Q: The target is chromatin modification-related protein EAF3 from Eurotiomycetidae, possibly a single domain of it, and the binder is an antibody Fv.

Target: MPPQKQMYQKDEVVLCFHHDILYDAKILDSRLESPEDKNSLYEYRVHYKGWKHTWDDWVSQDRLRKYTEENKELASTLRRQAEAAMRSRTKSGKKKQLI

Starting design: VH: EVQLVQSGPELKKPGASVKVSCKASGYDITKNNLNWVRQAPGQGLEWMGWINTYTGKPTYADDFKGRFVFSLDTSVSTAYLQISSLKAEDTAVYYCERVSFPYNWGQGTLVTVSS VL: DIQVTQSPSSLSASVGDRVTITCITSTDVGKMLNWYQQKPGKVPKLLISGASNLQPGVPSRFSGSGSGTDFTLTISSLQPEDVATYYCLQEEEDTDTFGQGTKVEIK

The predicted pose of the binder on its target:
């Protein structure tokens, strides 16, 4: 079997989940999750744009999205939904939302 | 279970050195960076600096440049804080903290410096 | 390093009172300010990140506001279990800075 392909490259701008929100991020490095597993996926060192480097993190591939207009719109949508959920939690009346 | 387990309390004389350990279990110590924080008895928290657990590079707050050294040994999943030329004002509880969500704090290590 | 001035140093209030704690930073930190609760003999607990983001499991009576240099933690209705020392932490630059803390007690 051929080795698993590296989906993201060093210095690539990506979107990265931190919990339920997608943030702009940059790939710093990559490594195999399980170096002794021939089917191992890569994991990636990321820097969240505008965050301190103390928050740099190794993340699994499923937390990453390509930096496309479609995925940037998704990031915007997730942020708006999270903000709406916080406001609903602090008010007596509920707003009708998709979720 | 994710844990940061620190070494036990230390009693030292002025001028001595101490090395506090912070062992990570339940996760790869290189995944997240570590902060060091201290708290003198009855006083507030002081952020001392952090160590990049991927590169091993430390960064220190201004007041902790000099006698304080952060280091990392990934082969034993352990971060270290070494303090040289101990002074009475170094008496404090020293914490390591994983920079993650949720945050994980070590239980603290009391270092007492008295003549 | 950025300086952080927290006020008051201590306060005493009745159960049900609204409690307000402030932090002022020496330079603009945007929204890069966290709030921590520390009960006696315990490690600090993060309450609020990014000035206003309430952490999971933290009661909704806690809220944070502000940006730039002026920040506020509010407890809308003080409860007995809220007796603690509260700290803000700025994290804008490569180094963080705690405020000196606010001890909150019940009358």
């Amino acid at each position: 079997m051929p080795p698993q392909k590296q989906m993201y490259q060093k210095d690539e701008v990506v979107l990265c989940f931190h919990h339920d929100i997608l943030y702009d991020a940059k790939i710093l490095d990559s490594r195999l999750e399980s170096p002794e597993d021939k089917n191992s996926l890569y994991e990636y060192r990321v820097h969240y744009k505008g965050w301190k480097h103390t928050w740099d993190d190794w993340v699994s591939q499923d937390r990453l999205r390509k930096y496309t207009e479609e995925n940037k719109e998704l990031a915007s949508t997730l942020r708006r939904q999270a903000e709406a959920a916080m406001r609903s939690r602090t008010k007596s009346g509920k707003k009708k939302q998709l979720i | 279970e994710v844990q940061l387990v620190q070494s036990g309390p230390e009693l030292k004389k002025p001028g001595a050195s101490v090395k506090v350990s912070c062992k990570a279990s339940g996760y790869d110590i290189t995944k997240n960076n570590l902060n060091w924080v201290r708290q003198a008895p009855g006083q507030g928290l002081e952020w001392m600096g952090w160590i990049n657990t991927y590169t091993g590079k430390p960064t220190y707050a201004d007041d902790f440049k000099g006698r304080f050294v952060f280091s990392l040994d990934t082969s034993v999943s352990t971060a270290y804080l070494q303090i040289s030329s101990l002074k009475a004002e170094d008496t404090a509880v020293y914490y390591c903290e994983r920079v993650s969500f949720p945050y994980n704090w070590g239980q603290g290590t009391l270092v007492t410096v008295s003549s | 390093d950025i300086q952080v001035t927290q006020s008051p140093s201590s306060l005493s209030a009745s159960v049900g009172d609204r409690v307000t704690i402030t932090c002022i930073t020496s330079t603009d930190v945007g929204k890069m300010l966290n709030w921590y609760q520390q009960k006696p003999g315990k490690v600090p607990k993060l309450l609020i990140s990014g000035a206003s983001n309430l952490q999971p499991g933290v009661p909704s009576r806690f809220s944070g506001s502000g940006s730039g240099t002026d920040f506020t933690l509010t407890i809308s209705s003080l409860q007995p279990e809220d007796v603690a020392t509260y700290y803000c932490l700025q994290e804008e630059e490569d180094t963080d800075t705690f405020g000196q803390g606010t001890k909150v007690e019940i009358k």

What does the site look like?

A: The target offers charged residues on its strands, including D29, R31, R45 and D57, near aromatic W58. Beside them, loop residues W51 and K52 lead into a helical turn of H53, T54 and W55. The heavy chain makes most of the starting contacts, while the light chain reaches K52. Numbering runs sequentially along each chain. All structures here are computed, and the outcomes reflect predicted interface quality rather than measured affinity.

Q: What does heavy-chain T30A do in CDR-H1?

A: It ranks worse than the start. The threonine hydrogen-bonds to target R31 and, through its backbone, to R45. Alanine lacks the hydroxyl, which may explain the drop, but the variant cannot be placed reliably enough to tell.

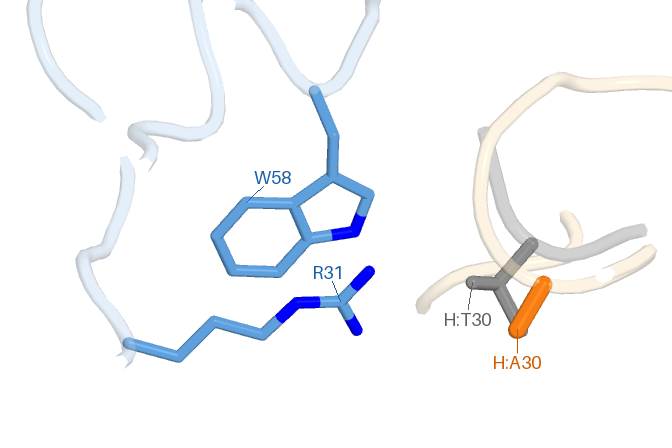
Heavy-chain T30A near target R31 and W58, with the old side chain gray, the new one orange and target residues blue. The close-ups each come from a single predicted structure, whose polar contacts are dashed; the description keeps to bonds found in a majority of the models.

Q: And light-chain D96Y, in CDR-L3?

A: This substitution is expected to hurt. Aspartate forms a salt bridge with target K52, which a bulky, neutral tyrosine cannot reproduce. The new binding position is uncertain, so the lost charge is only a likely cause.

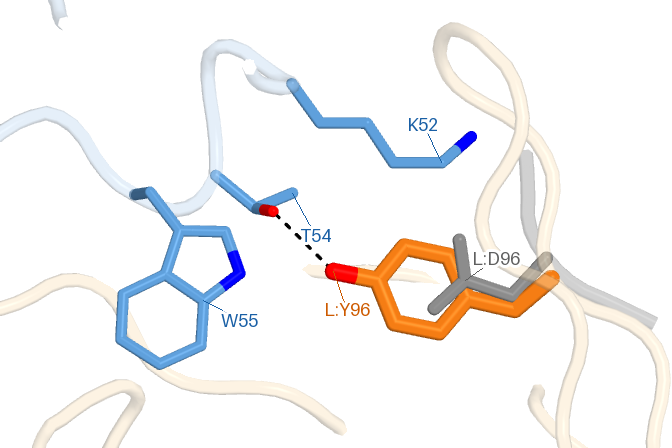
Light-chain D96Y with target K52, T54 and W55.

Q: How does heavy-chain N33L fare in CDR-H1?

A: Worse than the start. The asparagine hydrogen-bonds to target R45 and the backbone of H53 and T54, and also rests against T54. Leucine is similar in size but has no polar group, so it probably leaves those partners unsatisfied. No dependable arrangement emerges for the variant.

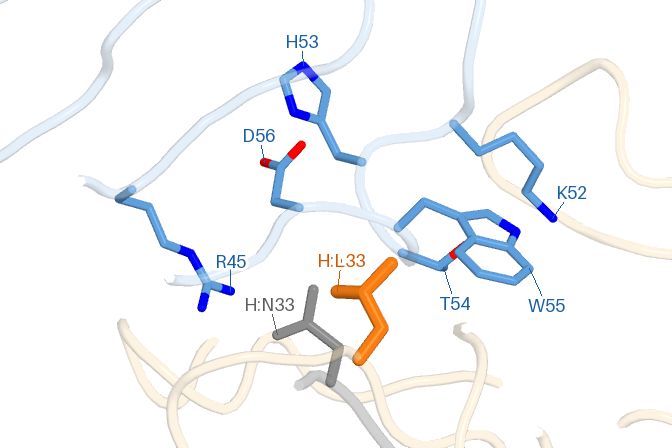
Heavy-chain N33L, overlaid on the earlier design's pose, with target R45 and K52 through D56.

Q: What about heavy-chain S100D, in CDR-H3?

A: It is predicted to hurt. The serine only grazes target W55, and the aspartate variant has no clear docking position. A charge may be costly beside that aromatic surface, though the contacts do not settle it.

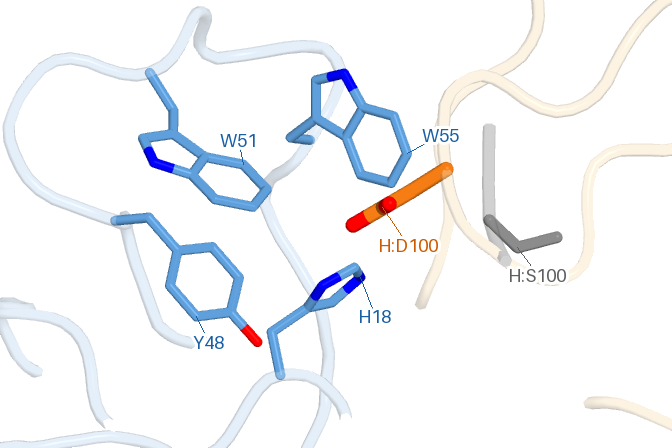
Heavy-chain S100D, overlaid on the earlier design's pose, with target H18, Y48, W51 and W55.

Q: Does light-chain N53V, in CDR-L2, change anything?

A: The ranking stays about level. The asparagine has no consistent partner, while valine meets target L98 near the end of the chain. That hydrophobic contact apparently adds little, and the starting design remains the current lead.

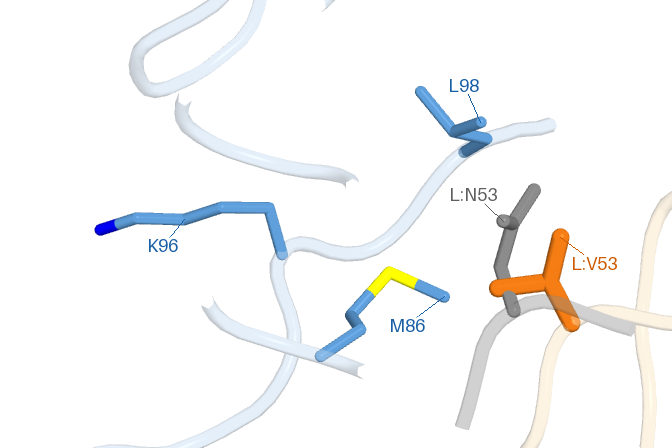
Light-chain N53V with target M86, K96 and L98.

Q: What comes of heavy-chain Y103S, in CDR-H3?

A: It ranks better and becomes the current lead. The tyrosine lies against target W55, whereas serine makes no lasting contact. Elsewhere, light-chain M32 now settles against target W51. Removing the large ring may let the light chain sit more favorably, so a residue that touches the target is not necessarily useful.

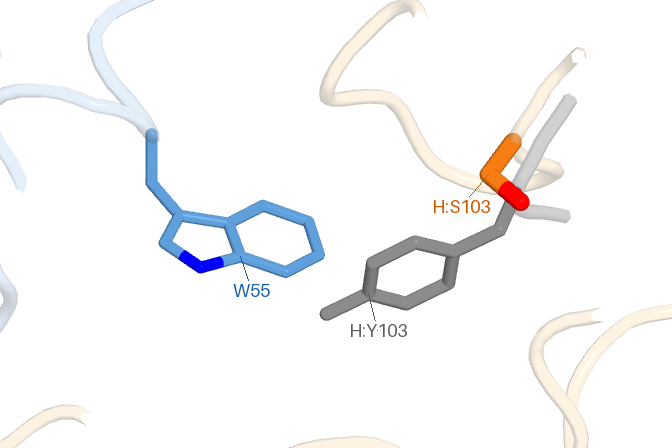
Heavy-chain Y103S beside target W55.

Q: On that background, how does light-chain D96G do?

A: Far worse. Glycine gives up the salt bridge to target K52, and the modelled complex becomes unreliable. Since both a large and a tiny neutral replacement lose ground, the negative charge seems to matter. Glycine may also loosen the loop.

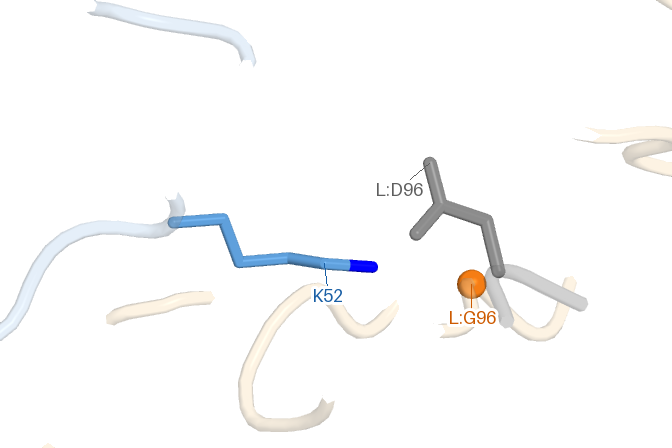
Light-chain D96G beside target K52.

Q: And heavy-chain K31T, in CDR-H1?

A: That is expected to hurt. Threonine keeps the backbone hydrogen bonds to target R45 and W58, but loses lysine's salt bridge with D57 and its side-chain hydrogen bond to the W58 backbone. Those losses appear to outweigh any relief from removing a positive charge near target R63.

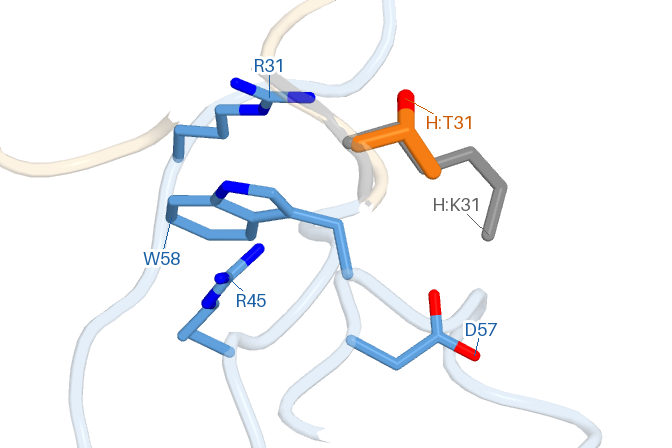
Heavy-chain K31T with target R31, R45, D57 and W58.

Q: What happens with light-chain G50H, in CDR-L2?

A: The variant ranks far better and takes over as the current lead, keeping heavy-chain S103. Glycine has no regular contact, while histidine nestles against target W51 and W55, a flat ring plausibly suiting two tryptophans. Other light-chain contacts appear too: N53 hydrogen-bonds to target Y23, R18 hydrogen-bonds to the backbone of target T90, and S60 leans on target R89. The gain may partly reflect this broader footprint.

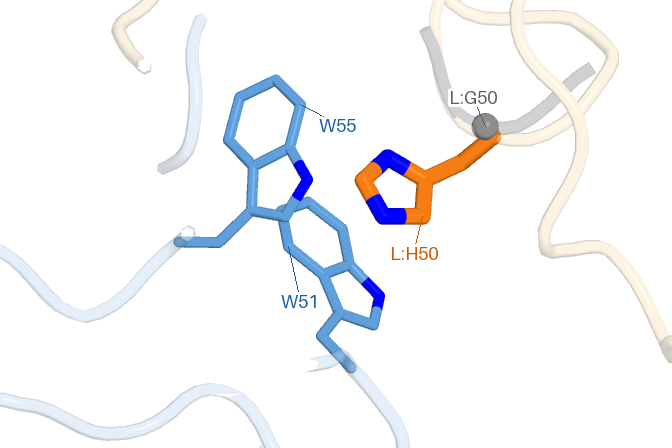
Light-chain G50H with target W51 and W55.

Q: How about light-chain M32I, in CDR-L1?

A: It ranks worse than the current lead. Methionine lies against target W51, but isoleucine only brushes target G50. Heavy-chain Y54 also loses its packing with target D29 and R45, and light-chain R18 loses its bond to target T90. The shorter, branched side chain probably cannot follow the tryptophan surface as flexible methionine does.

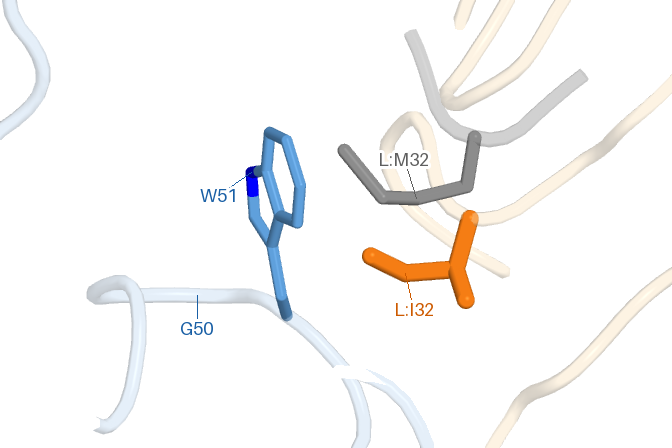
Light-chain M32I with target G50 and W51.

Q: What does heavy-chain N52D do in CDR-H2?

A: It is expected to help, and it joins the two retained substitutions in the current lead. Asparagine hardly reaches target R45, whereas aspartate, nearly the same shape, forms a salt bridge with it. The backbone hydrogen bonds from heavy-chain T30 and K31 to R45 disappear, so the charge pair seems to be worth more than both.

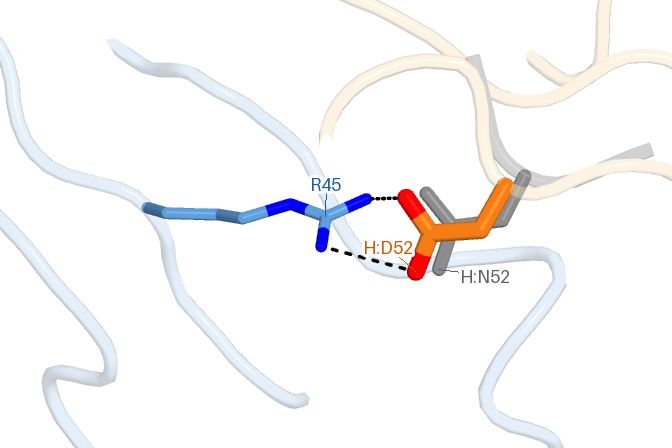
Heavy-chain N52D beside target R45.

Q: And heavy-chain W50Q, in the same loop?

A: The ranking is far worse. Tryptophan covers target H53 and T54. Glutamine still touches T54 and adds a hydrogen bond to it, but leaves H53. Heavy-chain T30 and K31 regain their backbone bonds to target R45, and K31 switches its salt bridge from target E43, its partner in the current lead, back to D57. The extra hydrogen bonds apparently cannot replace a broad aromatic face.

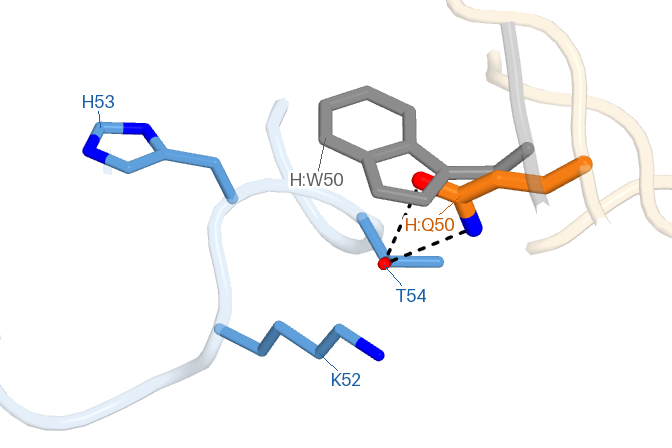
Heavy-chain W50Q with target K52, H53 and T54.

Q: What if light-chain H50G restores the original residue there?

A: The reversal is predicted to hurt. Contact with target W51 and W55 at this position vanishes with the ring, supporting the idea that histidine still contributes when heavy-chain D52 is present.

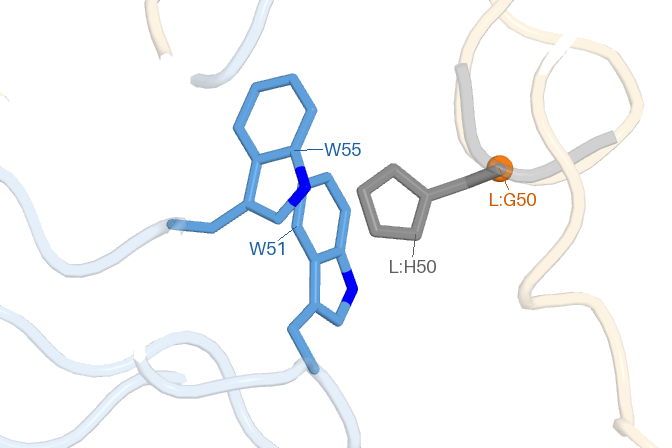
Light-chain H50G with target W51 and W55.

Q: Where does heavy-chain Y54F, in CDR-H2, land?

A: About even with the current lead, which keeps its tyrosine. Phenylalanine loses the hydrogen bond to target D29 but still rests on R45 and W58, suggesting that the hydroxyl contributes little.

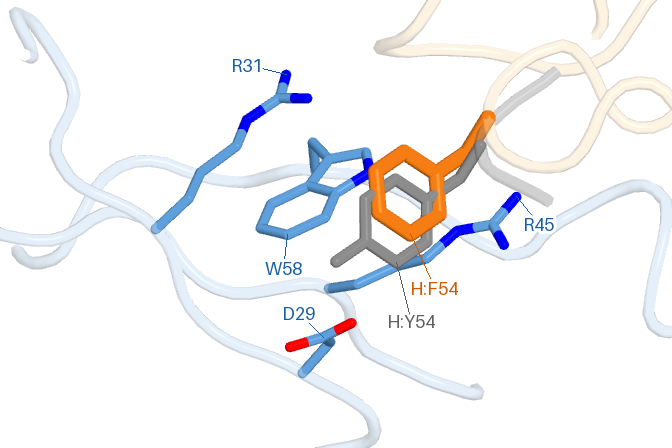
Heavy-chain Y54F with target D29, R31, R45 and W58.

Q: What is the effect of heavy-chain K31L?

A: It ranks far worse. Leucine preserves both the backbone hydrogen bond and the packing with target W58, but not the salt bridge with E43. As with threonine, the likely cost is the missing positive charge on a long side chain.

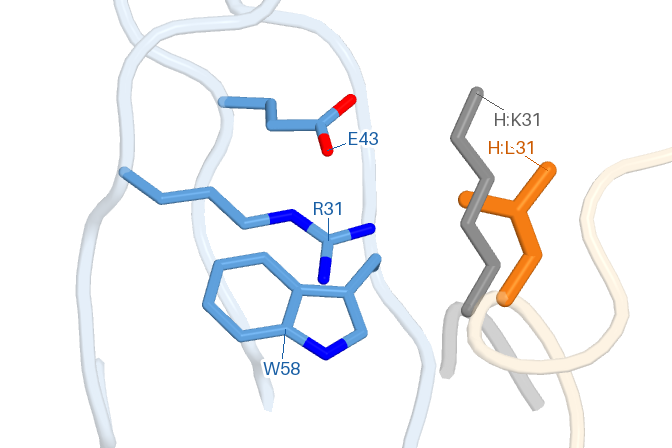
Heavy-chain K31L with target R31, E43 and W58.

Q: Which design is best overall?

A: The one carrying heavy-chain N52D/Y103S and light-chain G50H. It ranks far better than the start and has a confidently predicted interface, though whether it really binds is unknown.

Final design: VH: EVQLVQSGPELKKPGASVKVSCKASGYDITKNNLNWVRQAPGQGLEWMGWIDTYTGKPTYADDFKGRFVFSLDTSVSTAYLQISSLKAEDTAVYYCERVSFPSNWGQGTLVTVSS VL: DIQVTQSPSSLSASVGDRVTITCITSTDVGKMLNWYQQKPGKVPKLLISHASNLQPGVPSRFSGSGSGTDFTLTISSLQPEDVATYYCLQEEEDTDTFGQGTKVEIK

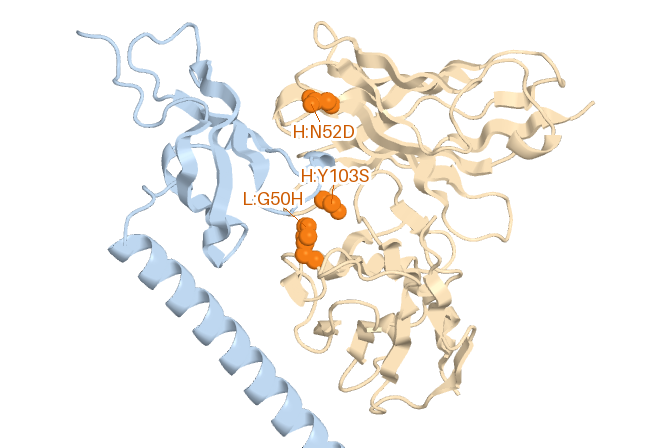
The whole final complex, with the target pale blue, the binder pale orange and side chains that differ from the start as orange spheres.

Q: So what does this target want from a binder?

A: The predictions favor matched charges around an aromatic patch. Heavy-chain K31 supplies a positive charge for target E43 or D57, while heavy-chain D52 and light-chain D96 supply negative charges for target R45 and K52. Heavy-chain T30 and N33 appear to need their polar groups, which meet target R31, R45 and the H53 and T54 backbone.

For packing, the models prefer a broad ring at heavy-chain 50 over target H53 and T54, histidine at light-chain 50 against target W51 and W55, and flexible methionine at light-chain 32. Heavy-chain 54 accepts either tyrosine or phenylalanine, and heavy-chain 103 does better with small serine than with tyrosine. The changes to avoid are neutralizing those salt bridges, stripping those polar groups, replacing the side chains that cover target W51 and H53 with shorter ones, and putting aspartate at heavy-chain 100.